# Reshaping a nanobody, substitution by substitution

Our target is a winged helix-turn-helix transcriptional regulator from Halobacteria.

Target sequence: MNQSTDAVADLAPSAKLVYKVLEHHGQLTQKQIAEESLLPARTVRHALSELEDVDAVDERIHFADARQRLYELN

Starting nanobody, numbered sequentially along the chain: DVQLVESGGGSVQAGGSLRLSCAASGRTGSLTVMAWFRQAPGKEREFVVAILLSYGLASYADSVKGRFTISVDNAKDTVYLQMNSLKPEDTAVYYCAAATRVSPNGPGITYWGLGTQVTVSS

Co-folded model of the target and the binder:
């Protein structure tokens, strides 16, 4: 079942927008998501939390800078 | 290599409407998102709305939801901001912004217009 896509349809517009940005770009940091979406950083963080709650994205450690996280669709 | 030109600003009474335009030119085929920001005197620039150009999916700031509507004319590489039920607190310079990424692992590029003044009188 492609539950992530169905669950994302019920989320806020900002979460849907971030989902589409990740779909287009693959892996991005929070900063890169904000750059690509033009959404405020707080809005991006909330959008990612909504996406994580429905298992639509994974968070990974950024090897080059461990203070950053990479996000990608499941 | 992308230029953004805003138009449509002006003065209106509270409760009035204005329609802003942002025309993009240059290498516009790589743009994926456009947005409006605004800056009132003595305040920081604040987000108004962003839209994914291909999908028409928009996300608005809470302060403008239900009053402002963004739309896209892909044939002219232009976005519009319809501003209804304007309030004095909407007074600001409105800036168009657009974003793209030239390299998968590089920083994104954000393009900005010069802005258009909107003044809403009591």
């Amino acid at each position: 079942m492609n539950q992530s896509t169905d669950a994302v349809a019920d989320l806020a517009p900002s979460a849907k927008l971030v989902y589409k940005v990740l779909e287009h770009h693959g892996q991005l940091t929070q900063k890169q998501i904000a750059e690509e979406s033009l959404l405020p950083a707080r809005t991006v963080r909330h959008a990612l939390s909504e996406l994580e709650d429905v298992d639509a994205v994974d968070e990974r450690i950024h090897f080059a800078d461990a203070r950053q996280r990479l996000y990608e669709l499941n | 290599d992308v230029q953004l030109v805003e138009s449509g600003g002006g003065s209106v009474q509270a409760g009035g409407s204005l329609r802003l335009s942002c025309a993009a030119s240059g290498r516009t085929g790589s743009l994926t998102v456009m947005a409006w920001f605004r800056q009132a005197p003595g305040k920081e620039r604040e987000f108004v709305v962003a839209i994914l150009l291909s999908y028409g999916l928009a996300s608005y700031a809470d302060s403008v939801k239900g009053r402002f509507t963004i739309s896209v004319d892909n044939a002219k590489d232009t976005v519009y901001l319809q501003m209804n039920s304007l309030k004095p607190e909407d007074t600001a310079v409105y800036y168009c912004a657009a974003a793209t990424r030239v390299s998968p692992n590089g920083p994104g590029i954000t393009y900005w217009g010069l802005g258009t003044q909107v003044t809403v009188s009591s």

Every structure and every effect on binding here comes from computation, not from experiment.

## 1. L52V

We begin in the binder's CDR2, where L52 rests against target L17 and K20. Against the starting design, our reference, the L52V mutant loses heavily on predicted affinity. No reliable binding pose emerges. Valine is still hydrophobic, so the likely problem is its shorter reach.

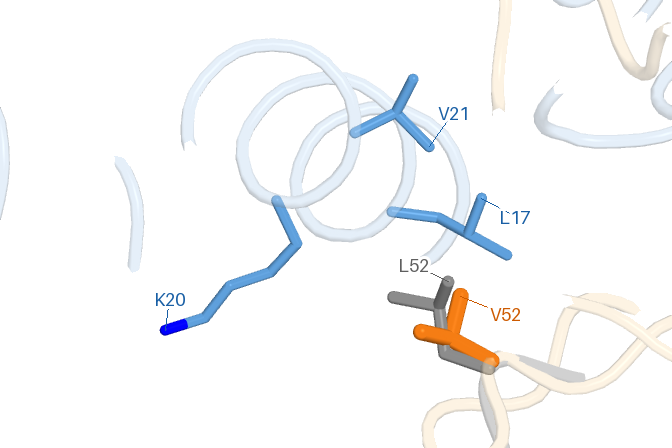
L52V is overlaid on the reference pose, with the old side chain gray, the new one orange, and target L17, K20 and V21 blue. The close-ups each come from a single predicted structure, whose polar contacts are dashed; the description keeps to bonds found in a majority of the models.

## 2. L52R and P107Q

Now L52R puts a charge beside target L17 and K20, while P107Q replaces a CDR3 proline that grazes target E35. The predicted outcome for binding is a steep decline. The complex cannot be modelled with confidence. Arginine may be repelled by target K20, but we cannot separate the two substitutions.

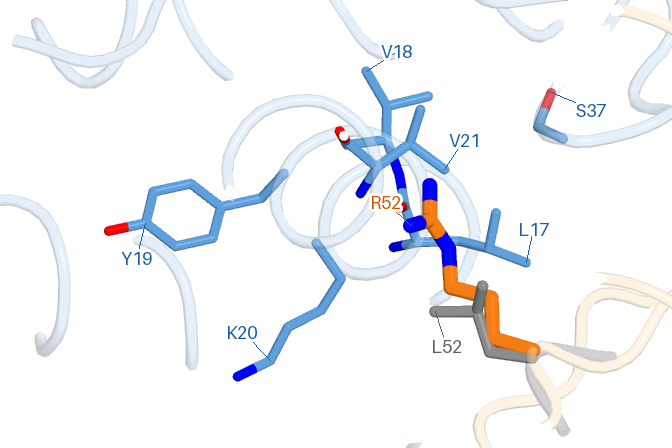
L52R is overlaid on the reference pose near target L17, K20, V21 and S37.

## 3. A58P and R101Y

Binder A58 brushes target P13, and R101, in CDR3, leans on target H25. With A58P and R101Y, the binder is expected to bind far less tightly. It finds no convincing pose. Proline might distort CDR2, or the nearby target glutamates might favor arginine's charge.

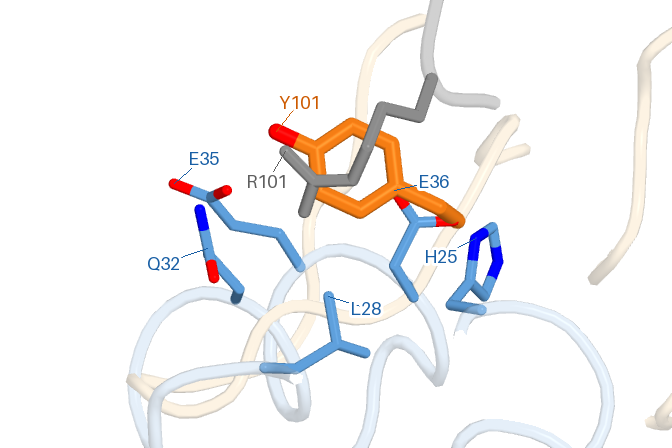
R101Y is overlaid on the reference pose near target H25, E35 and E36.

## 4. T110V

In CDR3, T110 only skims target E35 and L38. The sequence containing T110V is predicted to bind more tightly, and becomes our reference. V110 now sits against target L38. Trading a hydroxyl for a methyl keeps the shape and probably gives that leucine a better nonpolar partner.

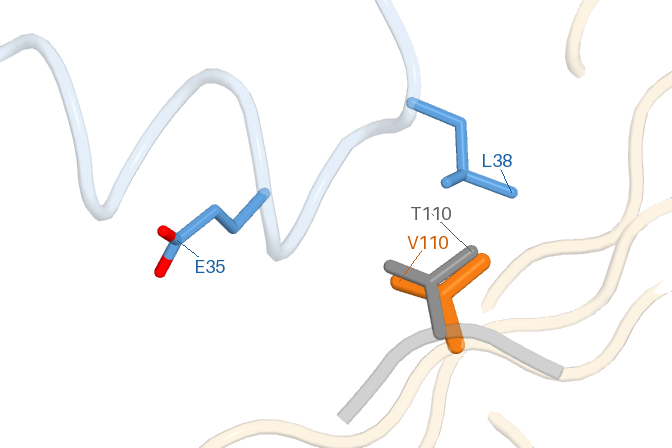
T110V is shown with target E35 and L38.

## 5. A35L, Y55W and V102T

Binder A35 also meets target L38, Y55 lies along target K20, and V102 has no steady partner. Together, A35L, Y55W and V102T greatly weaken predicted binding. There is no dependable pose to inspect, but enlarging two residues already in contact could crowd the interface.

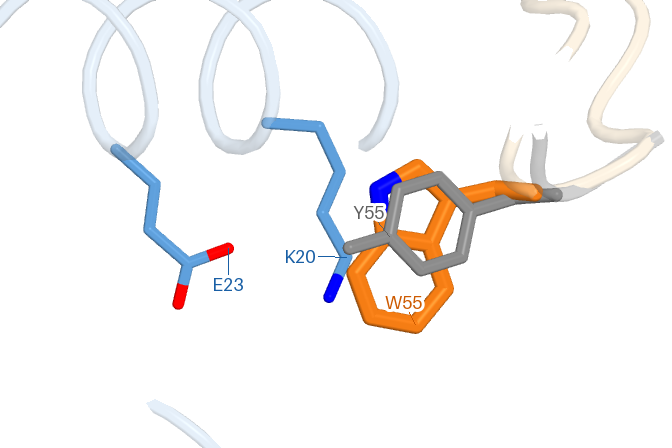
Y55W is overlaid on the reference pose beside target K20 and E23.

## 6. Y55Q and A58I

Next, Y55Q removes the ring beside target K20, and A58I adds bulk near target P13. Against the reference, this mutant loses badly on predicted affinity, and its placement is uncertain. Perhaps the lysine needs an aromatic face to lie on, though A58I may contribute too.

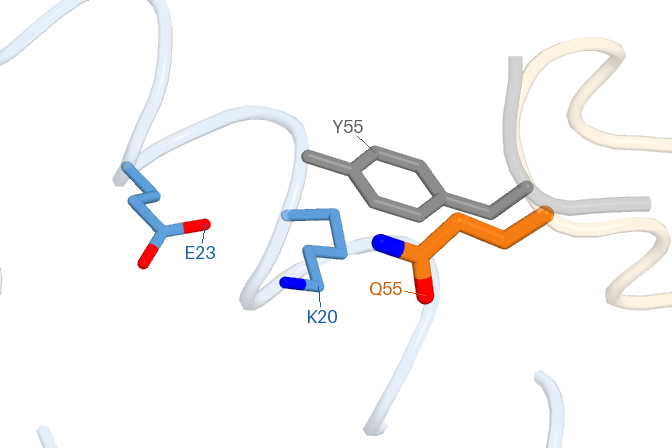
Y55Q is shown with target K20 and E23.

## 7. A58Y

Here we change position 58 alone: A58Y, at the fringe of target P13. The computed outcome for binding is a decline. Tyrosine merely brushes target P13 and L17, while its neighbors rearrange. Binder L52 gains target V21, L57 trades target K16 for K20, and S59 loses target P13. The ring seems to shift CDR2 while adding little itself.

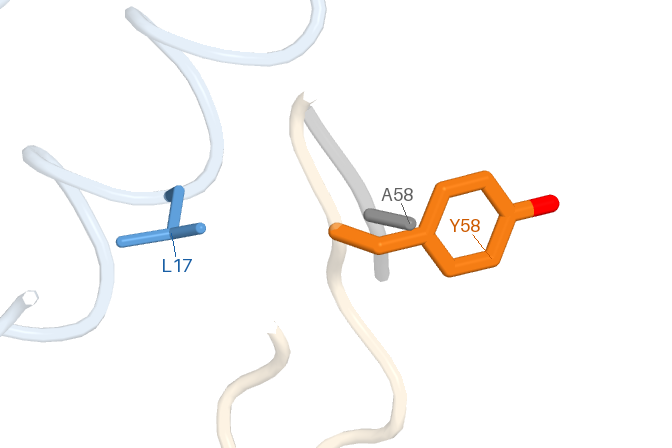
A58Y is shown with target L17.

## 8. T32D, L52R and A99Y

In the reference, binder T32 grazes target E36, L52 meets target K20, and A99 meets target L38. With T32D, L52R and A99Y, we expect much looser binding. No trustworthy pose appears. Each substitution is suspect: two bring like charges together, and the third puts a large ring where a methyl fits.

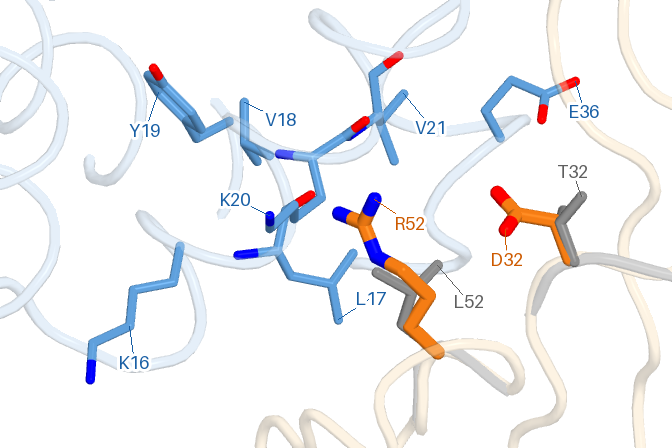
L52R and T32D are overlaid on the reference pose near target L17, K20 and E36.

## 9. V33T, L57I and T100A

In CDR1, V33 contacts target S37 and L38. Binder L57 covers target P13, K16 and L17, and T100 skims target E36. The sequence containing V33T, L57I and T100A is predicted to bind far more tightly, so all three join T110V in the reference.

T33 keeps valine's contacts and adds a hydrogen bond to the target backbone at E36. I57 retains target K16 and L17, and A100 stays peripheral. Elsewhere, binder T32 settles against target E36 and V102 against target Q32, while S59 loses target P13. The hydrogen bond is an attractive explanation, but no mutant isolates it.

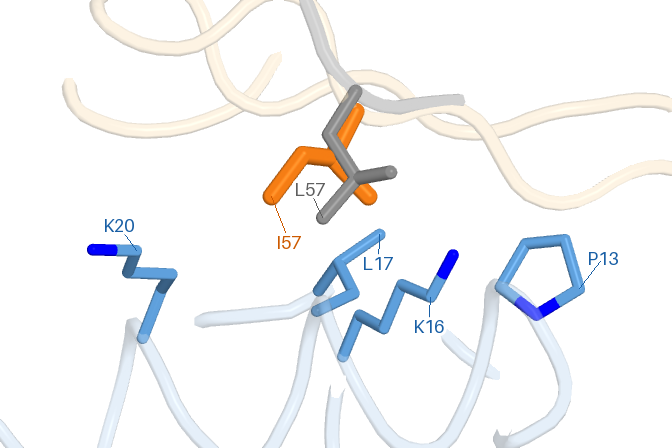
L57I is shown with target P13, K16, L17 and K20.

## 10. A58W

We return to binder A58, still just within reach of target P13. A58W leaves predicted binding about unchanged, and we keep alanine. Tryptophan does rest on P13, and binder L52, Y55 and I57 gain target V21, H24 and K20, respectively. These contacts don't explain why nothing improves.

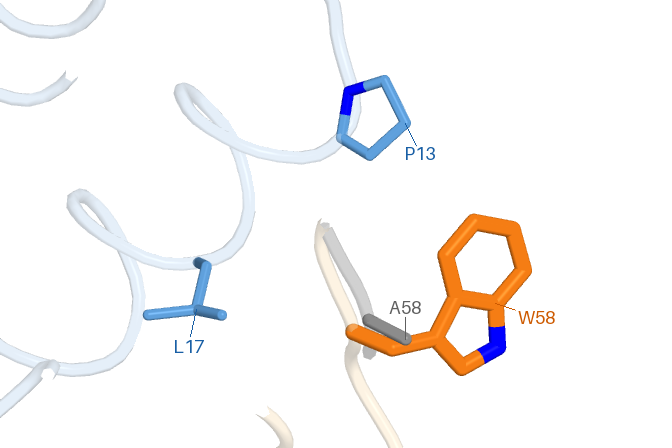
A58W is shown with target P13 and L17.

## 11. L52N

Now L52N puts a polar group of similar size where leucine meets target L17 and K20. Against the reference, this mutant loses a great deal of predicted affinity. Asparagine hardly engages either partner, and binder V102 loses target Q32, although I57 and S59 pick up target P13. Taken with valine and arginine, this suggests that position 52 needs both reach and nonpolar character.

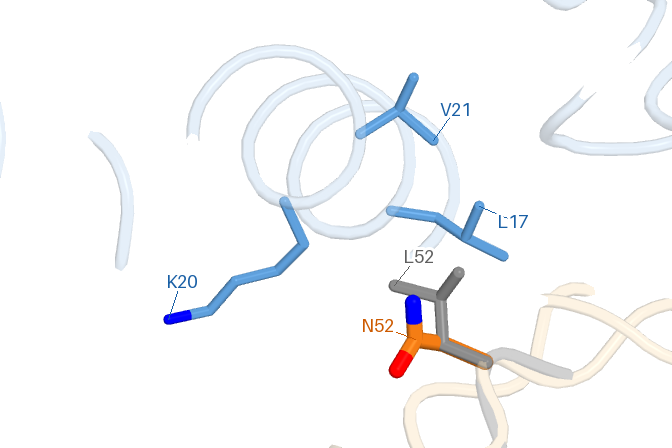
L52N is shown with target L17, K20 and V21.

## 12. S59D, A98M and A99T

Binder S59 contacts target S14, A98 grazes target L38, and A99 meets target E36 and L38. We make S59D, A98M and A99T, and the predicted outcome is a sharp decline in binding. All three keep their contacts, and D59 adds target L39. But binder T32, R101 and V102 lose their packing against target E36, H24 and Q32, respectively, so the added bulk may displace neighboring loops.

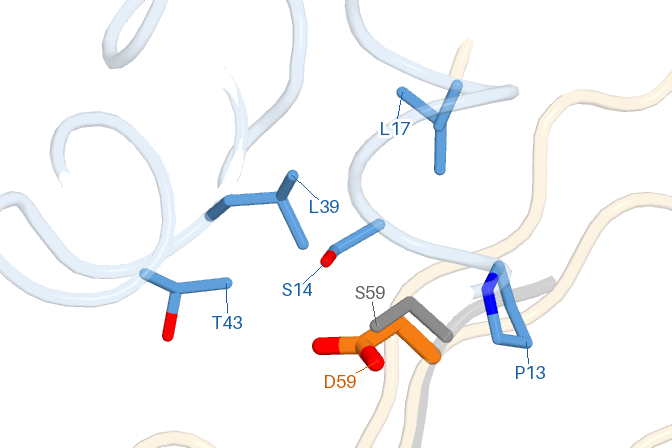
S59D is shown with target P13, S14 and L39.

## 13. T32V and I109V

Binder T32 lies against target E36, while I109 has no lasting target contact. With T32V and I109V, the binder is expected to bind more tightly, and we carry both forward. V32 still meets E36 and V109 still lacks a partner, so the contacts leave this gain unexplained.

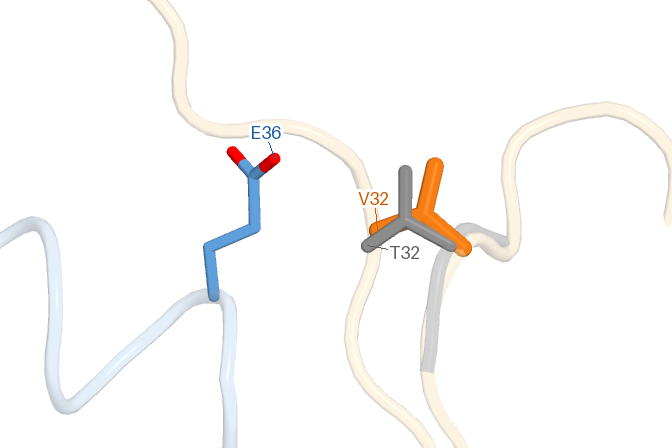
T32V is shown with target E36.

## 14. A35N, A50R and I57T

Binder A35 meets target L38, A50 lightly borders target L17 and S37 through L39, and I57 covers target K16 and L17. The sequence containing A35N, A50R and I57T is predicted to bind far more loosely, with no credible pose. Polar groups, including a bulky charged one, probably suit this leucine-rich surface poorly.

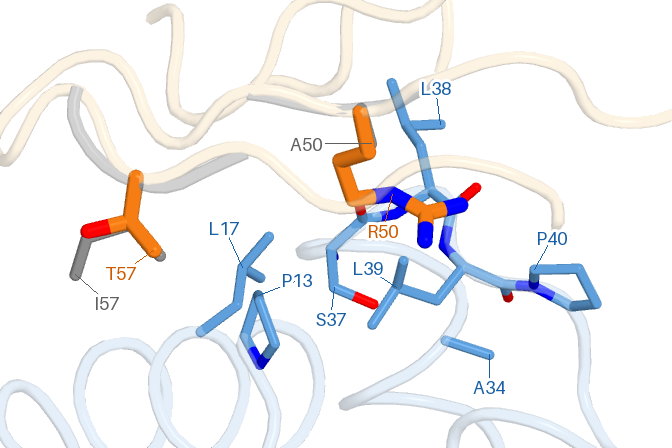
I57T and A50R are overlaid on the reference pose near target L17, S37, L38 and L39.

## 15. P104A

In CDR3, P104 makes only glancing contact with target Q32. P104A leaves modelled binding essentially unchanged, and the reference stands. Alanine touches Q32 just as lightly, suggesting that the proline ring contributes little.

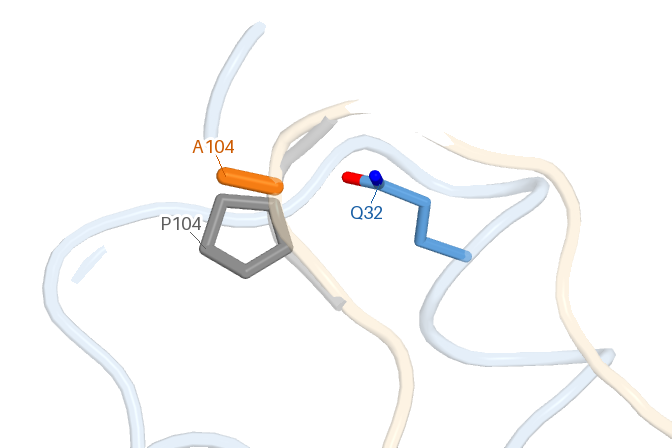
P104A is shown with target Q32.

## 16. I57N, A98M and G108D

Binder I57 rests on target K16 and L17, A98 skims target L38, and G108 makes a backbone hydrogen bond to target E35. Against the reference, the mutant with I57N, A98M and G108D falls far behind on predicted affinity. Its pose is unresolved. Lost hydrophobic contact, crowding, or an acid beside E35 could each be responsible.

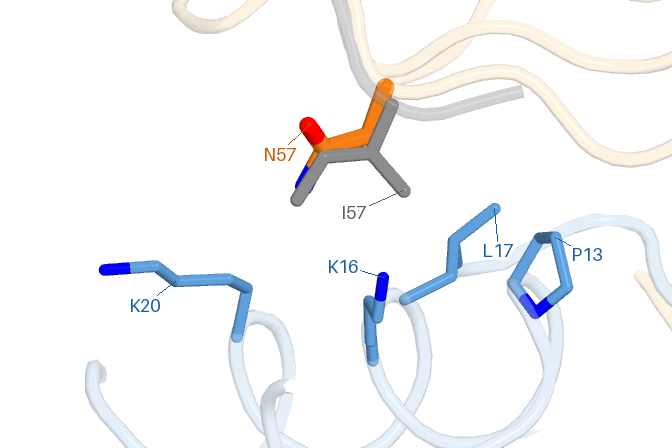
I57N is overlaid on the reference pose near target K16 and L17.

## What this target wants

Our best design is mutant 13, carrying T32V, V33T, L57I, T100A, I109V and T110V. Its interface is confidently modelled, and its predicted binding is far stronger than at the start.

Final sequence: DVQLVESGGGSVQAGGSLRLSCAASGRTGSLVTMAWFRQAPGKEREFVVAILLSYGIASYADSVKGRFTISVDNAKDTVYLQMNSLKPEDTAVYYCAAAARVSPNGPGVVYWGLGTQVTVSS

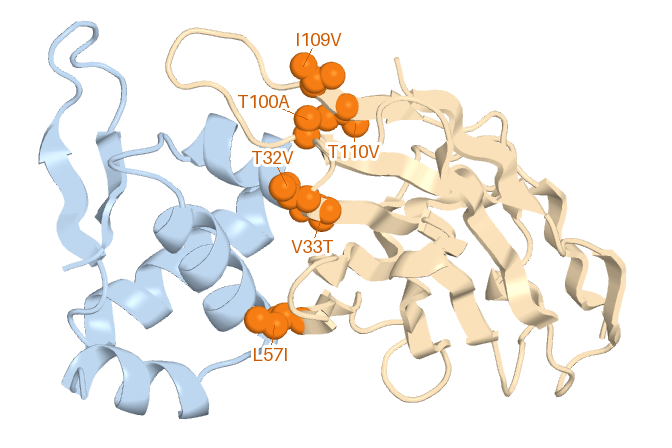
The final complex shows the target in pale blue and the binder in pale orange, with substituted side chains as orange spheres.

So what do the predictions favor? First, closely fitted nonpolar contacts. Target L38 is surrounded by the binder's small A35 and A99, along with T33 and V110, while framework F47 covers target L39 and P40. The target helix bearing K16, L17 and K20 takes leucine at binder position 52, a branched hydrophobe at 57 and tyrosine at 55, which also hydrogen-bonds to target H24.

Second, they favor well-placed polar partners for the target's acidic pair. Target E36 has backbone hydrogen bonds with binder T33 and V102, a salt bridge with R101 and packing from V32. Target E35 keeps its hydrogen bond with binder G108.

They disfavor shortening position 52 or making it polar, and offer no reward for bulk at 58. More tentatively, since those substitutions come in groups, they argue against enlarging 35, 50 or 99, placing polar residues at 57, or setting acids opposite the target's glutamates.